# Mutations in a minibinder against a Ruminococcus DUF4440 domain-containing protein

Target sequence: MLWREQKTNGMIYPESSEESAVLKAFETMQQAMIDKDMDTLDKVIKAGTIFTHMSGKQQTKAEYFAEIKNGTLNYYGYHIADLFISVDEDHAVLTCTTTLDANVYGFSGSWDLHTNAYFEKTNGEWIYCNNQER

Starting binder sequence: GILMSKKVEVLGNEYSLFVIDENGKKFVEIEKGKEETIKIELGSDFREILKDFVKDEKELDELIDEIKQIVAETFIPN

Backbone model:
Amino acid sequence: MLWREQKTNGMIYPESSEESAVLKAFETMQQAMIDKDMDTLDKVIKAGTIFTHMSGKQQTKAEYFAEIKNGTLNYYGYHIADLFISVDEDHAVLTCTTTLDANVYGFSGSWDLHTNAYFEKTNGEWIYCNNQER
Amino acid sequence: GILMSKKVEVLGNEYSLFVIDENGKKFVEIEKGKEETIKIELGSDFREILKDFVKDEKELDELIDEIKQIVAETFIPN
């Protein structure tokens, strides 16, 4: 049971453990973006993922990674609010308000986003994917 | 407080742009819809704090190229 979000409790159960694992996968992704740890980022994001940005514009995984590597996208910190996680076997969705501190195209600022992150469990690891059925 | 506001359309997306003052610091705040927001700190120059919210140098190079095409179409995944 997620001690803050699941409500009913209430002992430590596998469901709560899986929600924690999904959150850790999401946070690992955010931290890899910050550290420009491209190996970790590549491992925690499913091959073929398409990123949909705030404008609705889409970008392939390779294109997104290239912009992190070349300094167009720079991340410095994140904050998560209003977190909700739902796990159904090997699929999960994480929703929250994510605030990212970033410098994008030379502009430093914060981005407040409504995050809907989808994950699949593959070989025991929760892997980010833009869409469960991809 | 809000010192300036305008609506801006970039590549088919409509944004609301504000120049705001918070505790003596100035920011550009850009909203897409009612839920997603970019807040950019106007530090060290930023064309001399958006030259008093424009009125040339060609509307301060079209409000710094409509804040660099709303920050390159806001390349941060959601």

All structures and binding effects here are computed rather than measured, and may be mistaken.

## Binder helices and strand 4

Design 1. For binding to the target, Phe46Trp + Ile76Leu is predicted to be detrimental. In the starting design, Phe46 in helix 1 rests on target Phe107. Ile76, in the C-terminal loop, lies against target Tyr75, Val104, Trp111 and Leu113, and its backbone hydrogen-bonds to target His53. The variant has no reliable pose, so the larger ring or the altered branching could be responsible.

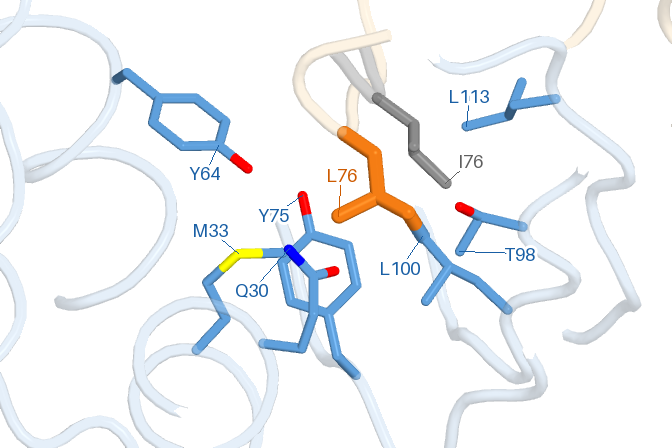
Ile76Leu near target Tyr75, Leu100 and Leu113, with the old side chain gray, the new one orange and target residues blue. Throughout, dashed lines are the polar contacts of just the one model drawn; the description keeps to bonds found in a majority of the models.

Design 2. On this prediction, Glu36Arg + Val71Met would make binding much weaker. Glu36 in strand 4 touches target Met54 and Leu113 and hydrogen-bonds to the His114 backbone, while Val71 in helix 2 meets target Val104, Phe107 and Trp111. The charge reversal or the longer hydrophobe may disturb this fit, but no dependable pose emerges.

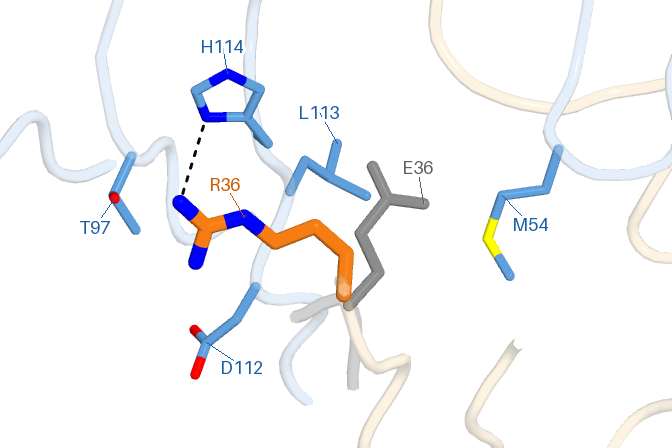
Glu36Arg beside target Met54, Leu113 and His114.

Design 3. The predicted affinity of Lys32Arg + Ala72Pro marks a steep decline from the incumbent. Lys32 in strand 3 lies on target Met54 and hydrogen-bonds to its backbone, and Ala72 touches target Tyr105. The variant cannot be placed with confidence. Proline may distort helix 2, although its effect is not isolated.

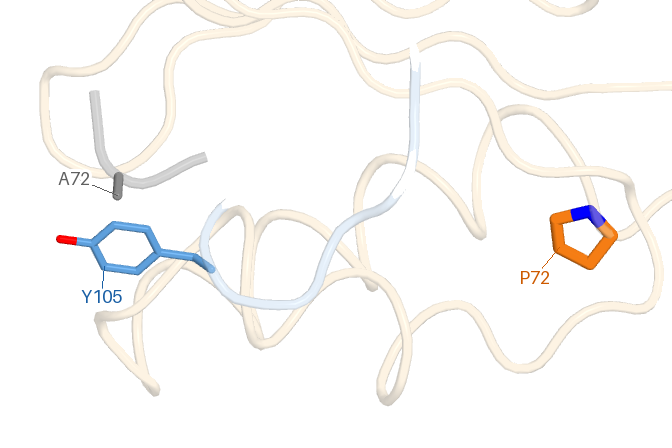
Ala72Pro near target Tyr105, laid onto the earlier design's pose.

Design 4. For Glu73Met, the computed verdict is a loss. Glu73 in helix 2 forms a salt bridge with target Lys57, and its backbone hydrogen-bonds to target Ser55. Methionine cannot pair with the lysine's charge, which may explain why the pose becomes uncertain.

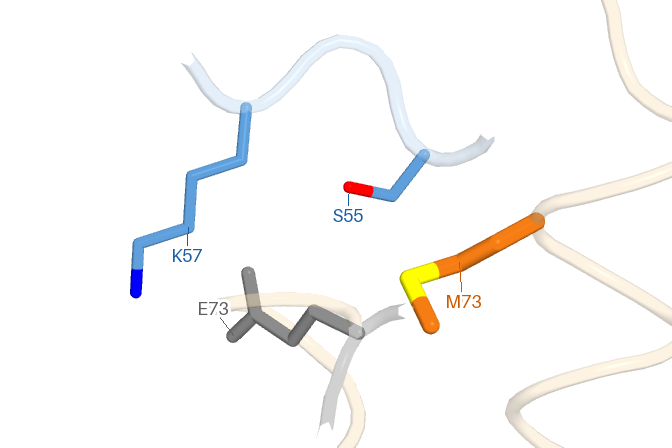
Glu73Met by target Ser55 and Lys57, superimposed on the earlier design's pose.

## The end of helix 2 and surrounding contacts

Design 5. Per the model, binding after Phe75Gln moves sharply upward. Phe75, at the end of helix 2, lies among target His53, Lys57, Gln59 and Glu67, a polar setting for a phenyl ring. The pose shifts, and Gln75 sits against target Val104 and Tyr105 instead.

Binder Leu42 now leans on target Tyr105, and binder Lys26 hydrogen-bonds to the same tyrosine, though it also nears the like-charged target Lys57. Binder Lys32 leaves target Met54, Glu36 leaves target Leu113, and Thr37 loses its backbone pairing with target Asp112. The gain may owe more to this rearrangement than to the amide itself. Phe75Gln is carried forward, making this design the incumbent.

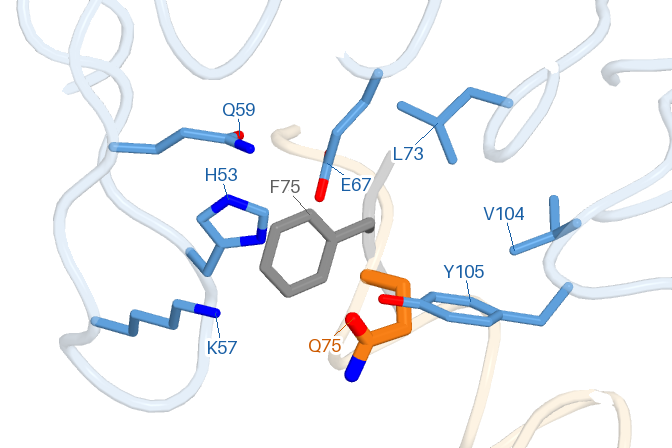
Phe75Gln with target His53, Lys57, Gln59, Glu67, Val104 and Tyr105.

Design 6. The Leu3Glu + Gln75Pro variant looks, in the prediction, like a far worse binder than the incumbent. Leu3 in strand 1 touches target Lys57, and Gln75 touches target Val104 and Tyr105. Glutamate might complement the lysine, whereas proline removes a backbone NH and may deform the helix end. Without a credible pose, neither idea can be checked.

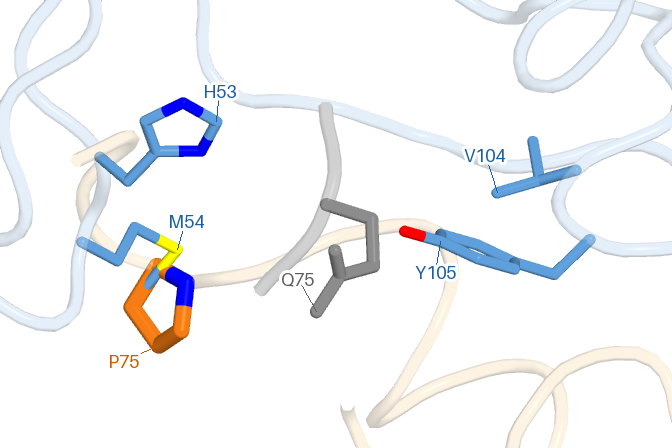
Gln75Pro near target Val104 and Tyr105, laid onto the earlier design's pose.

Design 7. As far as predicted binding goes, Phe46Tyr + Ala72Met is detrimental. Tyr46 keeps the contact with target Phe107. Ala72 touches target Trp111 in the shifted pose, and Met72 reaches Val104 as well. Binder Lys26 gains a salt bridge with target Glu67, and binder Val71 meets target Tyr105. These added contacts do not explain the decline.

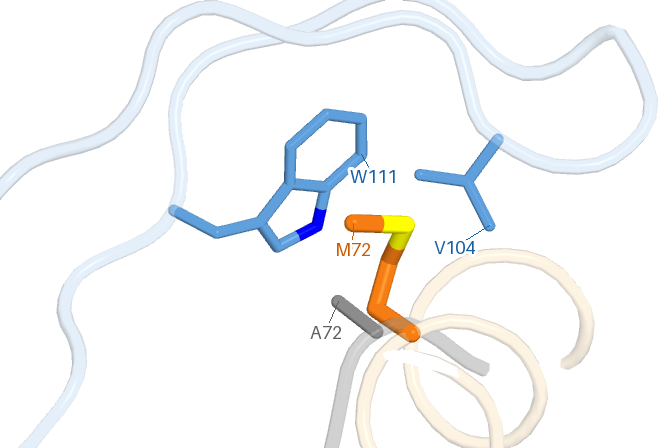
Ala72Met beside target Val104 and Trp111.

Design 8. Phe46Ile + Ile76Glu would, on this prediction, weaken binding greatly. Ile46 gives up the ring that meets target Phe107, and Glu76 puts a charge where isoleucine nestles among target Leu100, Val104 and Leu113. Burying a carboxylate there is probably costly, but the pose is unresolved and either mutation could contribute.

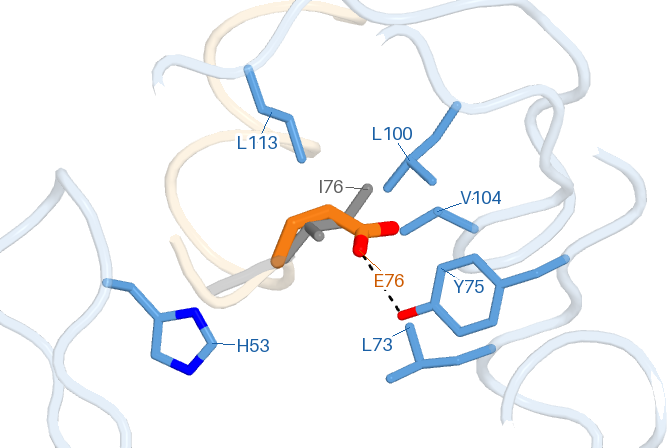
Ile76Glu among target Leu73, Tyr75, Leu100, Val104 and Leu113.

Design 9. Computed affinity for Gln69Ile + Gln75Asn falls far below that of the incumbent. Ile69 in helix 2 only grazes target Trp111, as Gln69 does. Asn75, one methylene shorter than glutamine, keeps target Tyr105 but loses Val104. This suggests that reach matters at position 75, though the mutations are not separated.

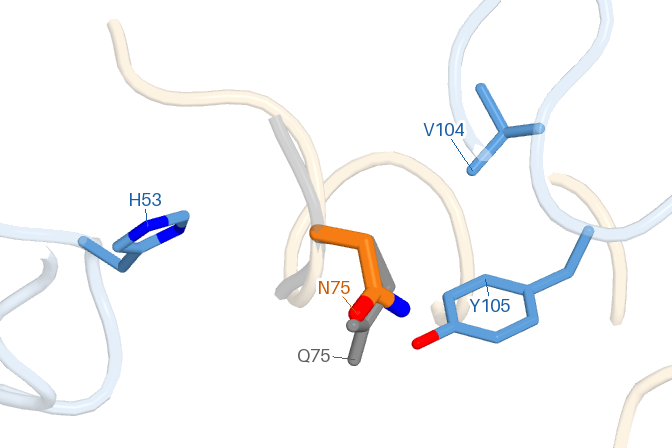
Gln75Asn near target His53, Val104 and Tyr105.

Design 10. The modelled verdict on Gln69Phe + Gln75Phe is neutral. Phe69 makes fuller contact with target Trp111, and Phe75 meets target Val104 and Tyr105 as glutamine does. The backbone of binder Leu3 gains a hydrogen bond to target Ser55. Binder Lys26 moves away from target Lys57 and trades its hydrogen bond to target Tyr105 for packing. With Phe69 present, position 75 thus accepts its original ring, so glutamine does not appear essential.

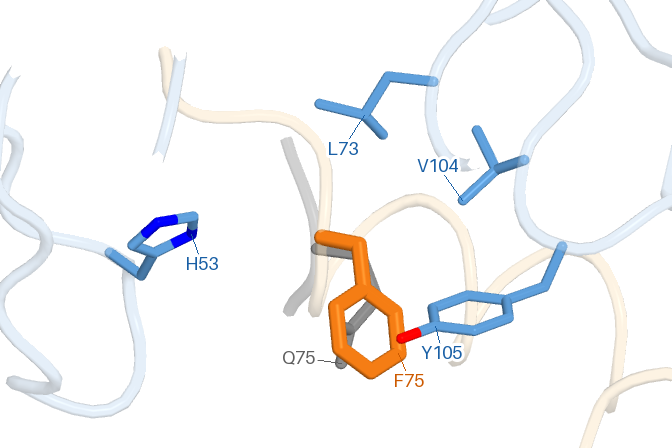
Gln75Phe beside target Val104 and Tyr105.

Design 11. Per the model, binding after Leu3Arg moves neither up nor down to any clear degree. Leu3 rests on target Lys57, whereas Arg3 only brushes target Ser55 and Lys57. Binder Lys26 gains a salt bridge with target Glu67. The leucine contact seems dispensable, or its loss is offset.

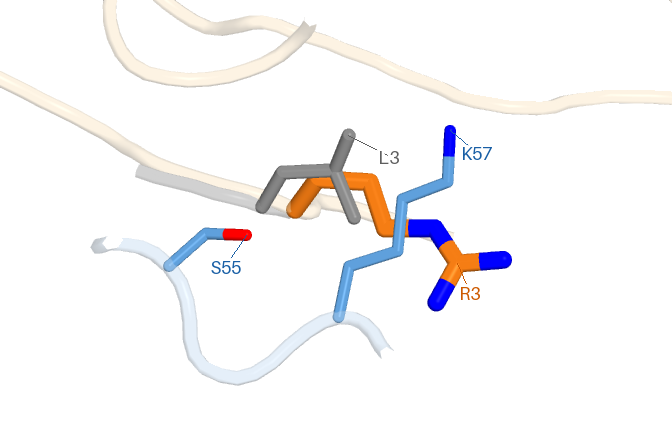
Leu3Arg near target Ser55 and Lys57.

## The face of helix 2 and the periphery

Design 12. The Lys39Ser + Ala72Phe variant looks, by computation, like a far better binder than the incumbent. Position 39 in strand 4 has no persistent target contact before or after. Ala72 touches only target Trp111, while Phe72 spans target Leu100, Trp111 and Leu113, and binder Lys26 forms the salt bridge with target Glu67. A rigid ring covering this hydrophobic patch is the likelier source of the gain, although Ser39 may contribute indirectly. Both mutations are carried forward in the new incumbent.

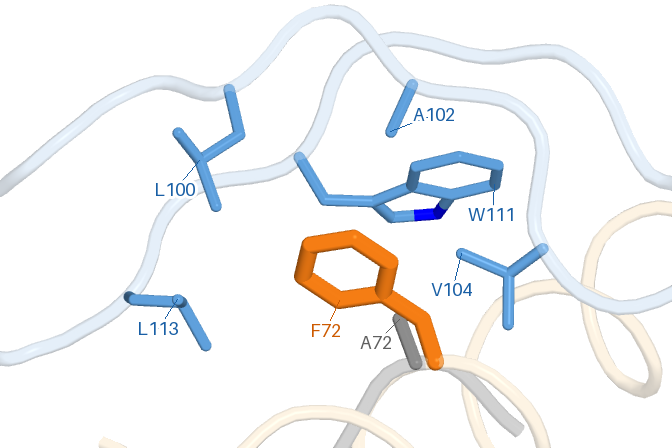
Ala72Phe among target Leu100, Val104, Trp111 and Leu113.

Design 13. For target binding, Glu35Asp + Asp52Asn is predicted to be neutral. Neither position 35 in strand 4 nor position 52 in helix 1 holds a lasting target contact with either side chain, which is consistent with their tolerance.

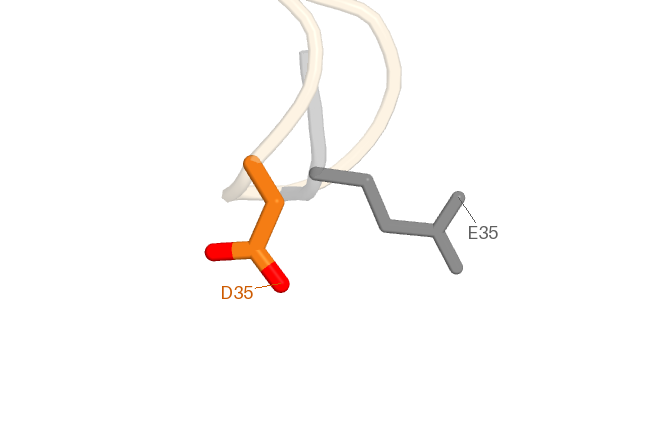
Glu35Asp, with no target residue close enough to be drawn.

Design 14. On this prediction, Leu42Ile would make binding much weaker. This loop residue touches target Tyr105 in both forms, but binder Gln75 loses target Val104. Branching nearer the backbone may alter how the loop and helix 2 sit on the target, though the contacts change little for so large an effect.

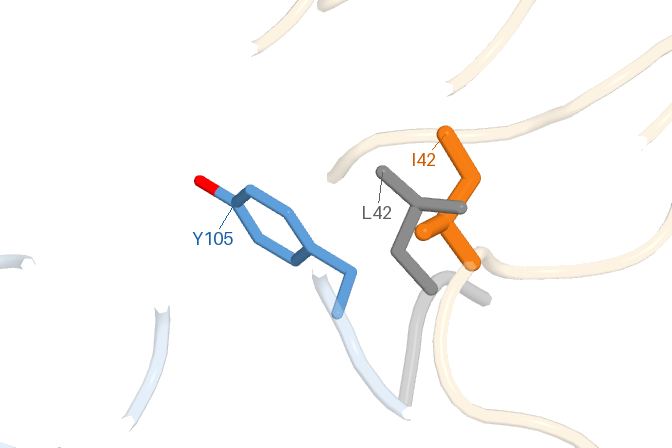
Leu42Ile against target Tyr105.

Design 15. Predicted affinity for Ile67Glu + Gln69Asn shows a large decline from the incumbent. Ile67 in helix 2 lies against target Phe107, and Gln69 now hydrogen-bonds to target Trp111. A carboxylate is a poor partner for a phenyl ring, and the shorter amide may not reach the tryptophan. Both explanations are tentative, since no trustworthy pose is found.

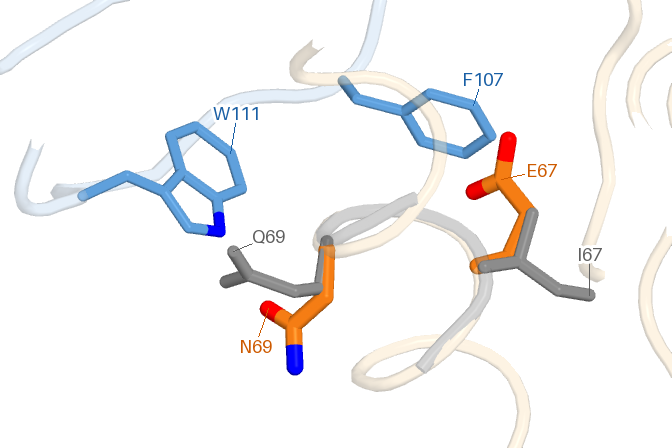
Ile67Glu and Gln69Asn near target Phe107 and Trp111, superimposed on the earlier design's pose.

Design 16. For Lys68Val + Phe72Met, the computed verdict is a loss. Like Lys68, Val68 in helix 2 touches target Phe107 and Trp111, but it cannot hydrogen-bond to the target Ser108 backbone as lysine does. Met72 meets target Val104 and Trp111, giving up Leu100 and Leu113, and binder Ile67 loses target Phe107. The missing bond and the reduced hydrophobic coverage may both matter.

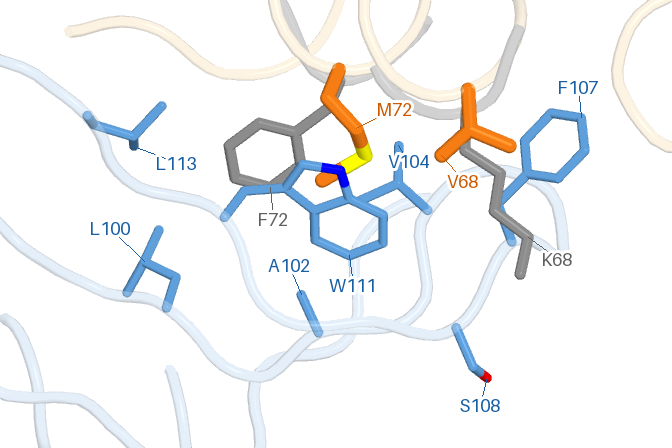
Lys68Val and Phe72Met with target Leu100, Phe107, Ser108, Trp111 and Leu113.

Design 17. Per the model, binding after Phe46Met + Phe72Leu moves sharply downward. One ring is removed from target Phe107 and the other from target Leu100, Trp111 and Leu113, and the pose becomes unreliable. Both replacements are hydrophobic, which suggests that shape matters at one or both sites.

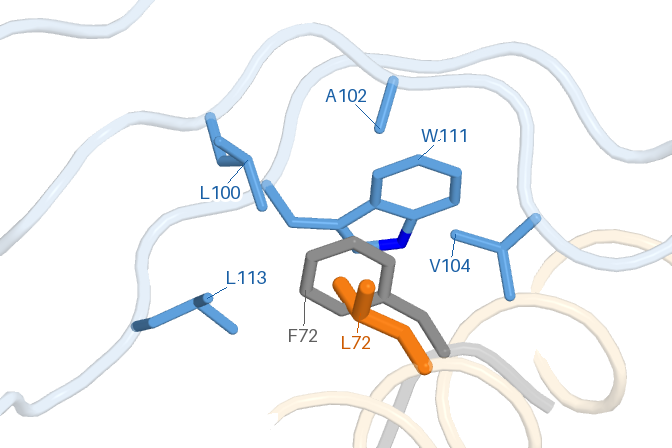
Phe72Leu near target Leu100, Trp111 and Leu113.

Design 18. The Asp52Asn variant looks, in the prediction, like neither a better nor a worse binder than the incumbent. Neither side chain engages the target consistently. Together with design 13, this suggests that Glu35Asp also has little effect.

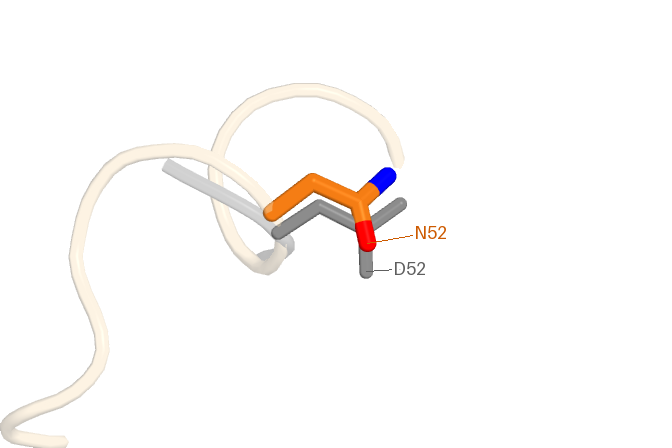
Asp52Asn, with no target residue near enough to be shown.

## The interface as a whole

The best overall is design 12, which carries Lys39Ser + Ala72Phe + Phe75Gln. It is predicted to bind far better than the starting design, and its interface is modelled with confidence.

Final binder sequence: GILMSKKVEVLGNEYSLFVIDENGKKFVEIEKGKEETISIELGSDFREILKDFVKDEKELDELIDEIKQIVFETQIPN

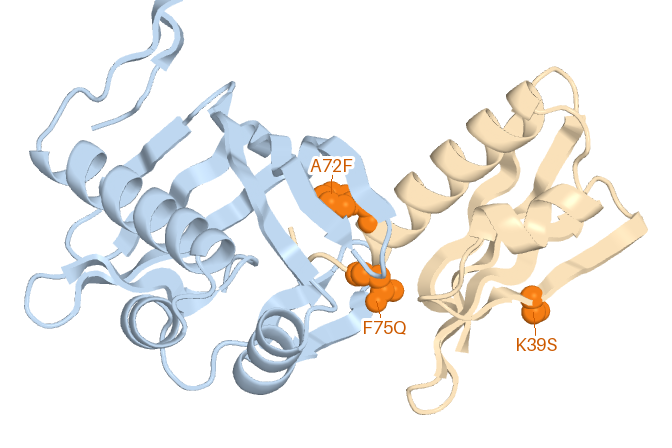
The final complex, with the target pale blue, the binder pale orange and side chains that differ from the start as orange spheres.

The predictions favor a binder that covers the target's hydrophobic surface with helix 2 and the following loop. Phenylalanine is preferred at binder position 72, over target Leu100, Trp111 and Leu113. Target Phe107 is met by binder Phe46, Ile67, Lys68 and Val71. Binder Ile76 lies among target Leu73, Tyr75, Val104 and Leu113, and Pro77 against target Phe51, His53 and Tyr64. Binder position 75 appears to need enough length to reach both target Val104 and Tyr105, as glutamine and phenylalanine do, while position 42 favors leucine against that tyrosine.

Polar contacts border this surface in the model. Binder Lys68 bonds to the target Ser108 backbone, Gln69 to target Trp111, and Lys26 to target Glu67 and Tyr105, although the Lys26 salt bridge also appears in designs that bring no gain. Binder positions 35 and 52 accept conservative changes, and position 3 accepts arginine.

The predictions disfavor isoleucine at binder position 42 and, in the starting pose, methionine at 73. They also weigh against proline in helix 2, acidic residues at 67 or 76, asparagine at 75, and replacement of Phe46 or Phe72, though these warnings are less certain because each rests on paired mutations.